How does a small helical protein hold on to a surface where greasy side chains lie scattered among acids and lysines? It has to cover the hydrophobic patches without stranding the charges beside them. That is the problem posed by this mostly helical site on Enhancer of translation termination 1 (ETT1) from Yarrowia lipolytica.

Here is the target: MAKRPLGLNKANKSKKKKLDSAEKAEKAVAKEISPENDESAEPAPALTLDADEEDDMGQLESLYKNWTSSERDSPRILHGVVHECDSLLQKAKGEGLPARFHEIYAASLLDLAEFADKKKPVKKKKVKSDDVAPETSDMFVDAALERVETGLEQYPEDAGLLFVKSRALKQDIDEKMSAVSKEERKETAKKMISQLNKILEVFKLAQKHASTVTPAQLDVVEELIELSGALESVVKQSDISETTLVACEKFYNEILASEKDENTVKKAHRGVGTCKMIVADSLLDLLDDDDEDNDDTVELAKKNLKAAIEHFQKSETDEDGEFMVTLAETMIQYGNLFETESDDQKKWYGEAVKRLRQAQRLGVGKYDEMILELEDD

And here is our starting minibinder, 98 residues long: SKERIRELMKKLLKLLERIEQLAEKIEELAKEGDPETVRELALKIQELEYRLMLLVFKILRLKRHGSPEEVEELEQEIERLEDEIQKLEEELEQLSKE

The two are predicted to dock like this:
Amino acid sequence: MAKRPLGLNKANKSKKKKLDSAEKAEKAVAKEISPENDESAEPAPALTLDADEEDDMGQLESLYKNWTSSERDSPRILHGVVHECDSLLQKAKGEGLPARFHEIYAASLLDLAEFADKKKPVKKKKVKSDDVAPETSDMFVDAALERVETGLEQYPEDAGLLFVKSRALKQDIDEKMSAVSKEERKETAKKMISQLNKILEVFKLAQKHASTVTPAQLDVVEELIELSGALESVVKQSDISETTLVACEKFYNEILASEKDENTVKKAHRGVGTCKMIVADSLLDLLDDDDEDNDDTVELAKKNLKAAIEHFQKSETDEDGEFMVTLAETMIQYGNLFETESDDQKKWYGEAVKRLRQAQRLGVGKYDEMILELEDD
Amino acid sequence: SKERIRELMKKLLKLLERIEQLAEKIEELAKEGDPETVRELALKIQELEYRLMLLVFKILRLKRHGSPEEVEELEQEIERLEDEIQKLEEELEQLSKE
């Protein structure tokens, strides 16, 4: 049992404040669906301003842009997008819709799932036809997957559809895990772990067809790492060789070798750093307090933490206070592995303090007590 | 057996040092070498590093209750990793001569 000295032990997460927001937003959205069924309260302005029926995708793109450029806290915008998608689907009679239509439709359904009520574990709700609106988060995810597959039948190599597919598949795992009983969780988690690498392969295929990837699209890879850790903790499996972690780190390094966009490269560096931190944590968790061989394992953990810091430093900016906290935490973990009051420990605690002060100046957190502990001695 | 596992860990740490030396040579080659060749070699080195770390985790688990068959399989995997490292060292030495 390694001694874990003091550090930023802020269990910052995985609790779901979003679930409460999604439930509230879903009720608001349900109330507003009826008004959208009227082709605007003033059809004359819409008809007179846009008489070009061939520009229906232009209208859809404009509606979707209102969502993506917003704070993304009003599902009313998303319901407007979905209602326009339903209208275009009826006009096309199933033919002639571009890949981008299916992409927007599926992405909007996925975003609506964030605002919907969660499915109760014992409730079954099949029997829905395609023209019945989804009401629970799992129904929205299922509808998004169906829409993506419909689009991929016509456009099997479309990068946008494949990116949305990877998002939907990852979110489908979240829905399945939240719907199972306590007794089923371990067995279900084992099954879901085997699906994670398949999701990564869908994402890689999308990136190959797109020739590039945006920082926002890379969020799926970060979410796969996080989900892998969560599922493995349920199964109590610590074999890094069987996790998505290795595959994700390899993929981030492939991005670093091929991508040129500065923000994508920085996100990939953060991805590698996160993976190396997790490897170091896993190594330290395997220490045996009475084992003389711990020194070799600690040295490997040090190498991984040092590499994580180096990658994080390549992605550091003066404007991202939350990341400065992440980097400081990593530096504290690294410093903790040095002898108490050694020059190396003081150096790395000092580097962490610099980042904590900068984060405070940017309005991120309050670290005066932690700084005092790191500087005390 | 416990001594055998300890010897395997020490061998992996030496292989890690060799991988790190390869990475340094590739960084020097990147200053004037063919970018595509440098990229491919860097990815190969990262693949070797991943496989080495997987073997480290296997060793740590085997310390508790490893069977002789599992230890023997691990030794064979380490030998294959060493052979691939040596092949890459020879490839880099040849490129340095040119």

Every structure and outcome we will discuss is computed, and none is confirmed by experiment. Residues numbered above 200 belong to the target, the rest to the binder. At the outset, the binder's first helix lays L13 against D296 and L300, while its second sets Y50 against V246, E249 and K250, and F57 against V279, S282, L283 and L286. Each round alters the best design so far, which we call the template.

In the first round, it is through E40R/K44R/V56A that the binder is modified, and its predicted affinity holds about steady. Positions 40 and 44 make no lasting contact before or after, and the smaller A56 only grazes L300, where valine used to rest. We keep the template.

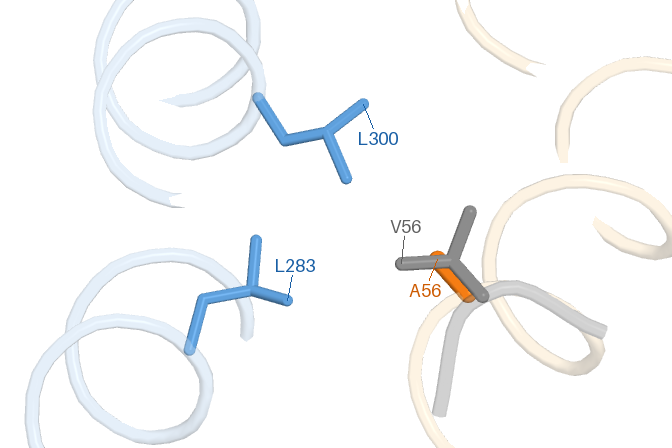
V56A beside target L283 and L300, with the old side chain gray, the new one orange and the target's residues blue. Throughout, dashed lines are the polar contacts of just the one model drawn; the text counts only contacts that most of the models share.

Once V56A alone is in the sequence, affinity is predicted to be slightly higher. As position 56 withdraws from L300, M53 settles against it, and L60 reaches T297. Trimming one side chain may let its neighbors fit better, a small benefit the arginines perhaps masked. A56 joins the template.

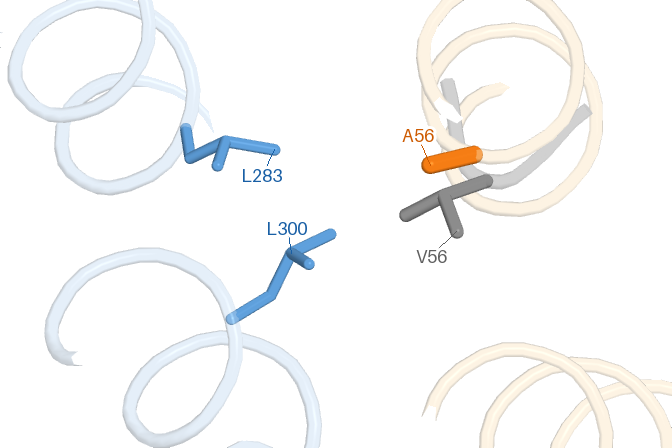
V56A with target L283 and L300.

What is modeled next is L12I, and it appears to leave binding essentially unaffected. Leucine only brushes L300 from the first helix, and isoleucine has no regular partner, so there is probably little to lose. We retain leucine.

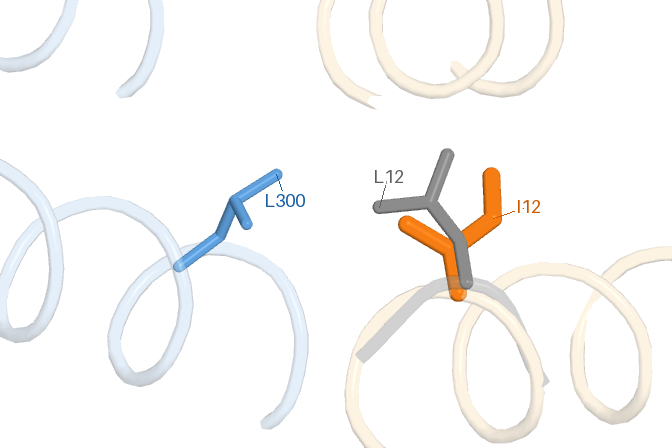
L12I with target L300.

Given K63R, we would expect binding that is about unaltered. Arginine preserves the salt bridge to D291 and adds hydrogen bonds to T297 and the backbone of D293. Such bonds around a loop may merely replace bonds to water, and the change is left behind.

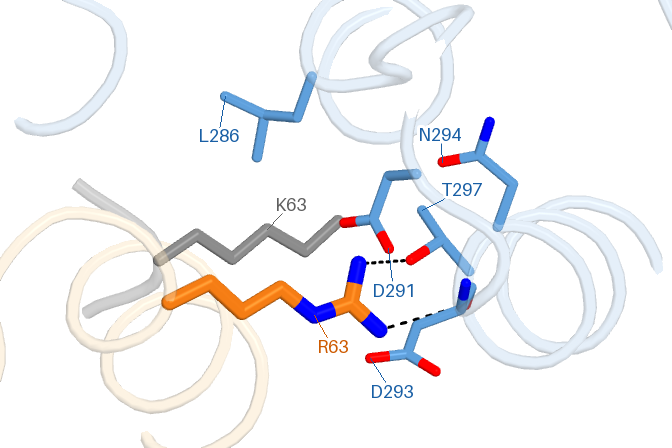
K63R with target D291, D293 and T297.

The prediction for L16M: impaired binding. Methionine reaches from the first helix to K303, but M53 leaves L300, and the salt bridges from E49 to K276 and R61 to E242 disappear. The local gain may come at the second helix's expense, so L16 stays.

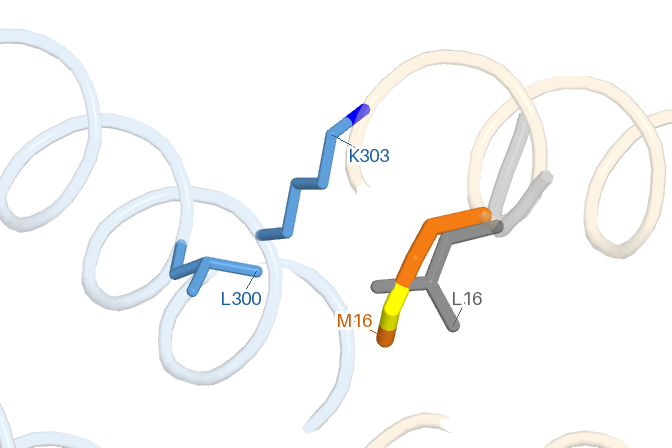
L16M with target L300 and K303.

It is through A42M that we next modify the binder, and its computed affinity rises. Neither side chain at this second-helix position stays in touch with the target, so the contacts do not explain the gain. M42 enters the template.

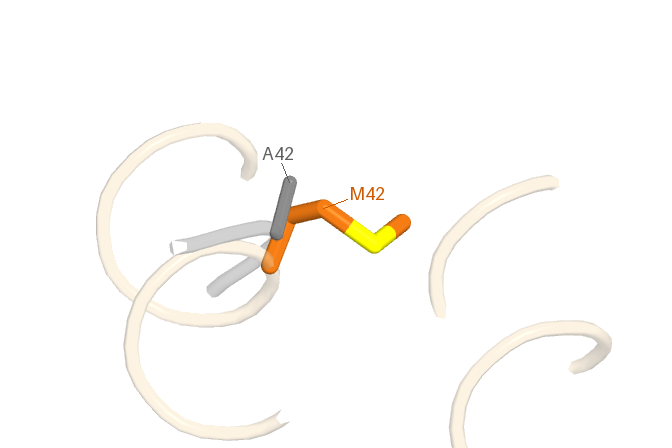
A42M, with no target residue near enough to draw.

Once M42A/L43M is in place, expected affinity is slightly lower. L43 rests on E254, whereas M43 only skims E254 and A257. That looser fit might matter, but we have also undone the previous gain and cannot assign the blame. The template stands.

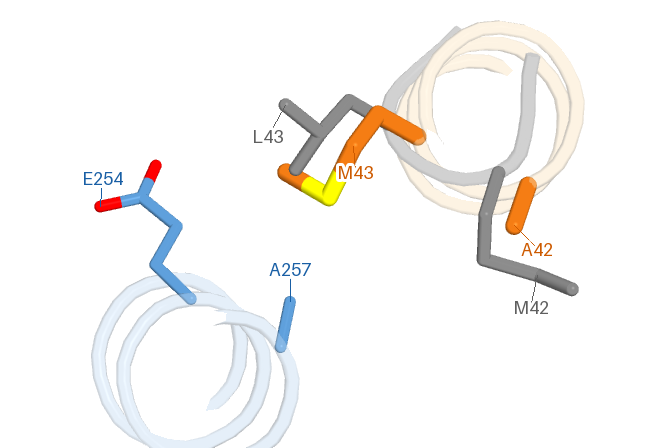
M42A/L43M with target E254 and A257.

What is modeled in round eight is M42A/Y50F, and it appears to enhance binding. Without its hydroxyl, ring 50 gives up a hydrogen bond to N253. The binder shifts, and the ring lodges in a pocket lined by L245, V246, E249, C275, K276 and V279.

Since M42A simply restores an earlier, less favored residue, the credit probably belongs to phenylalanine, which can be buried without stripping water from a polar group. Both changes go forward.

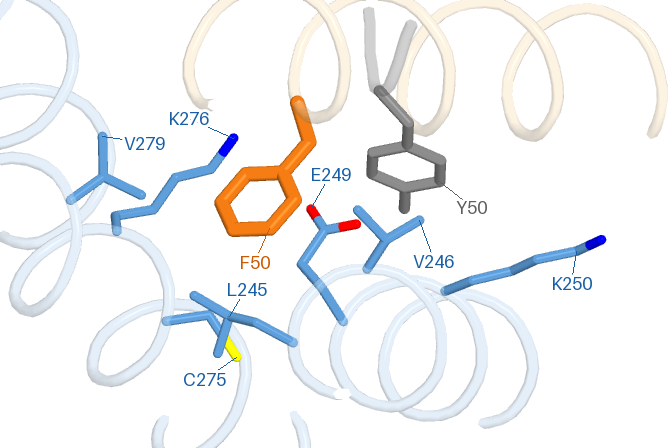
Y50F with target L245, V246, E249, C275, K276 and V279.

Given L43I/F50Y, we would expect greatly diminished binding. The binder moves, and tyrosine sits outside the pocket, against V246 and K250. Isoleucine also loses the hold that L43 has on N253, E254 and A257. Either loss could contribute, and we adopt neither change.

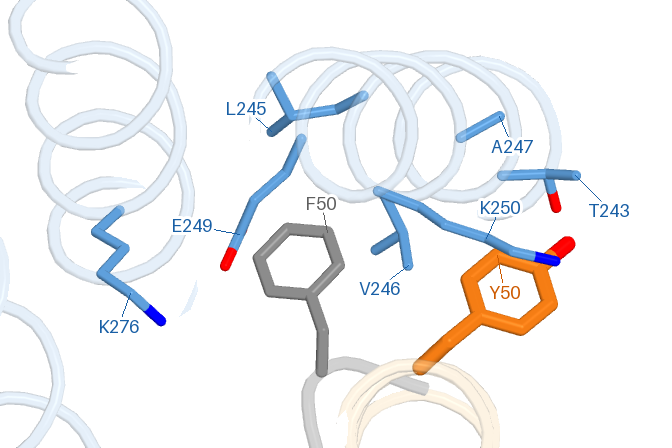
F50Y with target L245, V246, E249 and K250.

The computed result for M9I/F50Y: severely impaired binding. On the first helix, position 9 trades L300 for D296. Tyrosine recovers its hydrogen bond to N253 but abandons L245, C275, K276 and V279, which looks like a poor exchange. The template keeps M9 and F50.

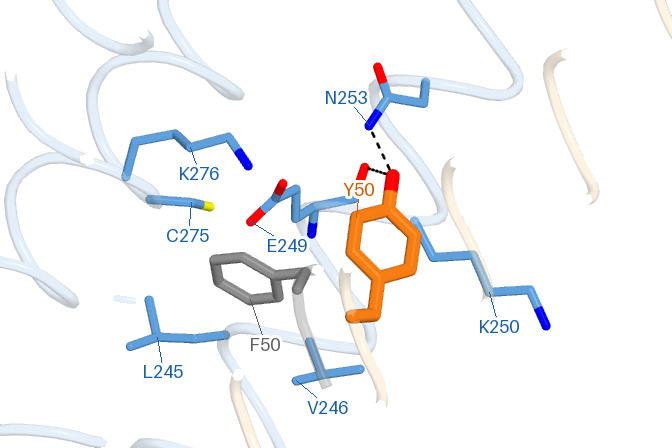
F50Y with target L245, E249, K250, N253 and C275.

With F50Y/L54I as the modification, predicted affinity falls. The ring again leaves the pocket for N253. One helical turn along, L54 covers I240, E242 and V279, while isoleucine, branched closer to the backbone, meets V246 instead. We set the pair aside.

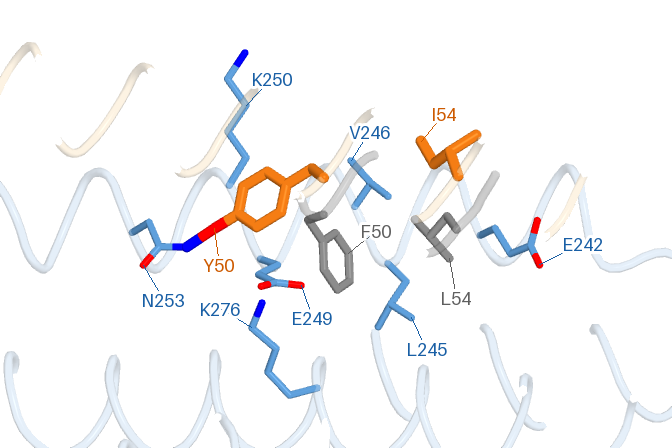
F50Y/L54I with target E242, V246, E249, K250 and N253.

Once F50I is in the sequence, modeled affinity is lower. Here position 50 is tested alone. Isoleucine touches V246, E249 and K250 but misses L245, C275 and V279, suggesting that the pocket calls for a ring's reach and shape as well as its greasiness. F50 remains.

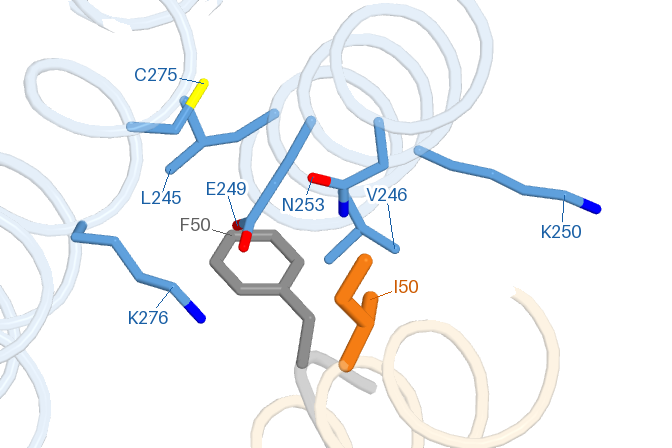
F50I with target L245, V246, E249, K250 and C275.

What is modeled now is L13I/F50Y, and it appears to impair binding. I13 sits more closely against D296 and L300 than the template's leucine does, yet the binder shifts and tyrosine leaves the pocket, bonding to N253 and the backbone of E249. Lost burial plausibly outweighs these gains, and the template is unchanged.

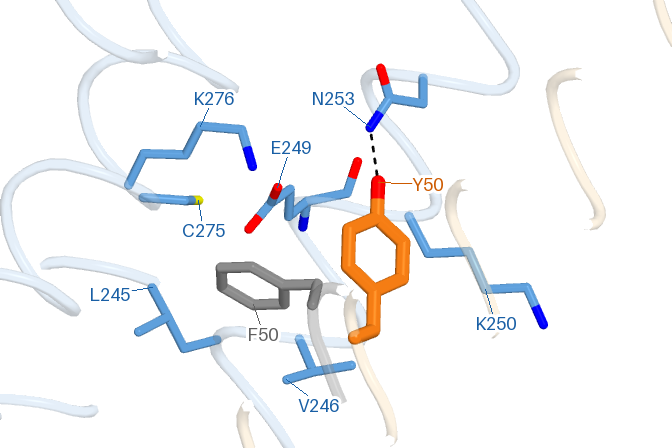
F50Y with target V246, E249, K250 and N253.

Given F50Y/F57Y, we would expect improved binding. This time Y50 stays in the pocket and forms a hydrogen bond to the backbone of C275. Y57 keeps the neighbors phenylalanine has there: I240, S282, L283 and L286.

So tyrosine can fit at position 50, and a backbone partner may repay the cost of burying its hydroxyl. Y57 might favor that arrangement, although its contacts do not show how. Both tyrosines enter the template.

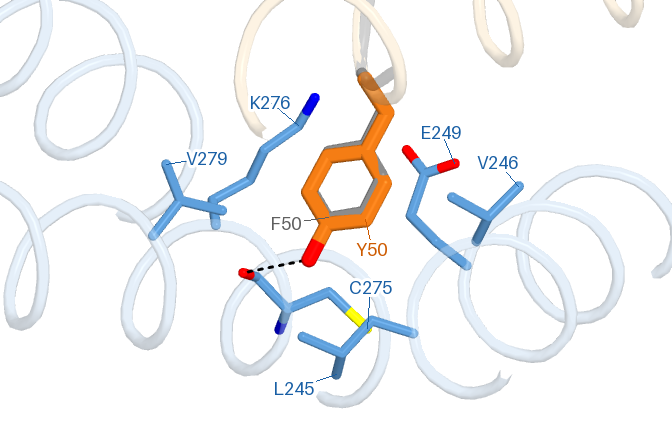
F50Y with target L245, V246, E249, C275, K276 and V279.

The prediction for E49M/Y57F: weaker binding. Position 49 has no persistent partner in either design. The binder shifts, ring 57 slides from I240 toward E242, V246 and V279, and Y50 loses L245 and E249. This fits the idea that the tyrosines cooperate, though E49M may share the responsibility. We keep the template.

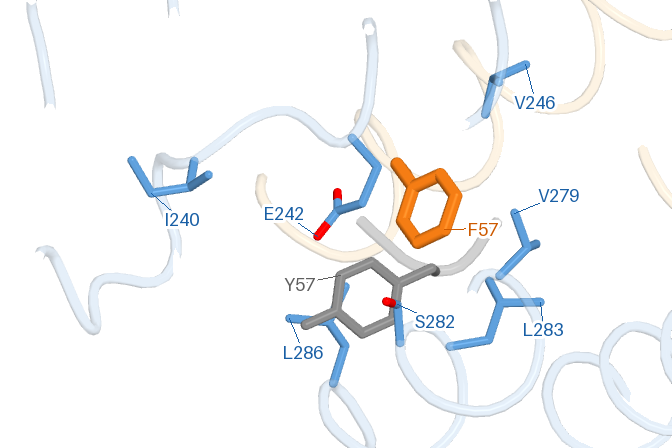
Y57F with target I240, E242, V246, V279 and L283.

It is through Q46N that the second helix is now modified, and predicted affinity rises slightly. Glutamine simply leans on N253, whereas the shorter asparagine hydrogen-bonds to it and to the backbone of K250.

The binder also repositions, leaving Y50 outside the pocket on V246, A247 and K250, and Y57 on E242 and V279. The well-placed amide may compensate for that move. N46 is carried forward.

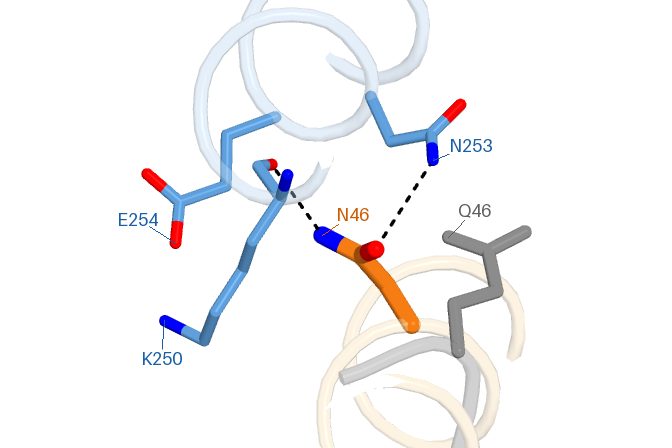
Q46N with target K250, N253 and E254.

Once N46Q/Y50W/Y57F is in the sequence, affinity is predicted to be far lower. Position 46 loses its hydrogen bonds. The bulky tryptophan bonds to E249 and lies along V246, K250 and N253 without entering the pocket, while F57 regains S282, L283 and L286. We cannot separate the three effects, and none of these changes is kept.

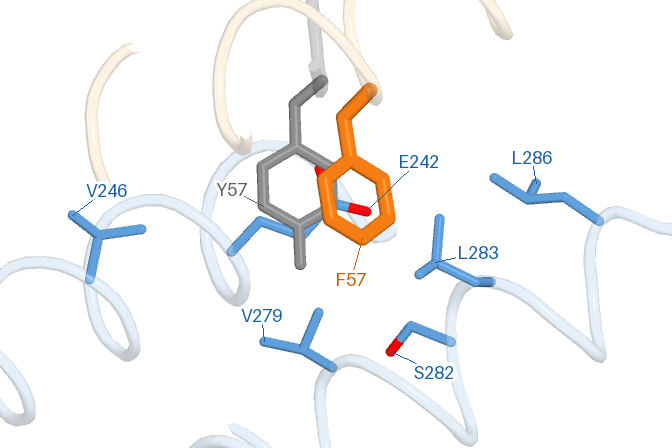
Y57F with target E242, V279, S282, L283 and L286.

The best design is therefore the one from round sixteen. It differs from the start by Q46N/V56A/F57Y and is predicted to bind far better, with a confidently modeled interface.

Here is its sequence: SKERIRELMKKLLKLLERIEQLAEKIEELAKEGDPETVRELALKINELEYRLMLLAYKILRLKRHGSPEEVEELEQEIERLEDEIQKLEEELEQLSKE

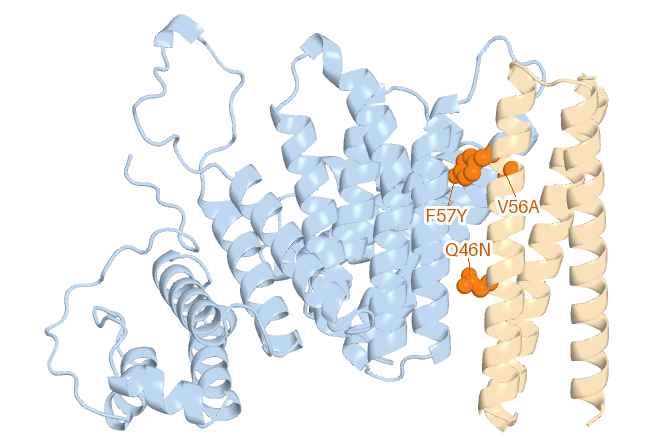
The whole final complex, with the target pale blue, the binder pale orange and the Q46N/V56A/F57Y side chains as orange spheres.

What, then, does this target want? The predictions favor a second helix carrying aromatic rings at 50 and 57. Alongside F57, phenylalanine is preferred at 50, but paired tyrosines do better still. Around them, the favored design has a short hydrogen-bonding amide at 46, a small residue at 56, M53 against V246 and L300, and leucines at 43 and 54. The first helix contributes M9 and L13, and charges line the edges: binder glutamates face K250, K276, K303, K306 and K314, while R6, R61 and K63 meet E292, D239 and D291.

The predictions argue against isoleucine at 50 and methionine at 16. Tryptophan at 50 and replacements at 9, 13, 43 and 54 also fare poorly, though only tested alongside other changes. And an extra hydrogen bond is no guarantee of progress, since its value seems to depend on how the whole binder sits.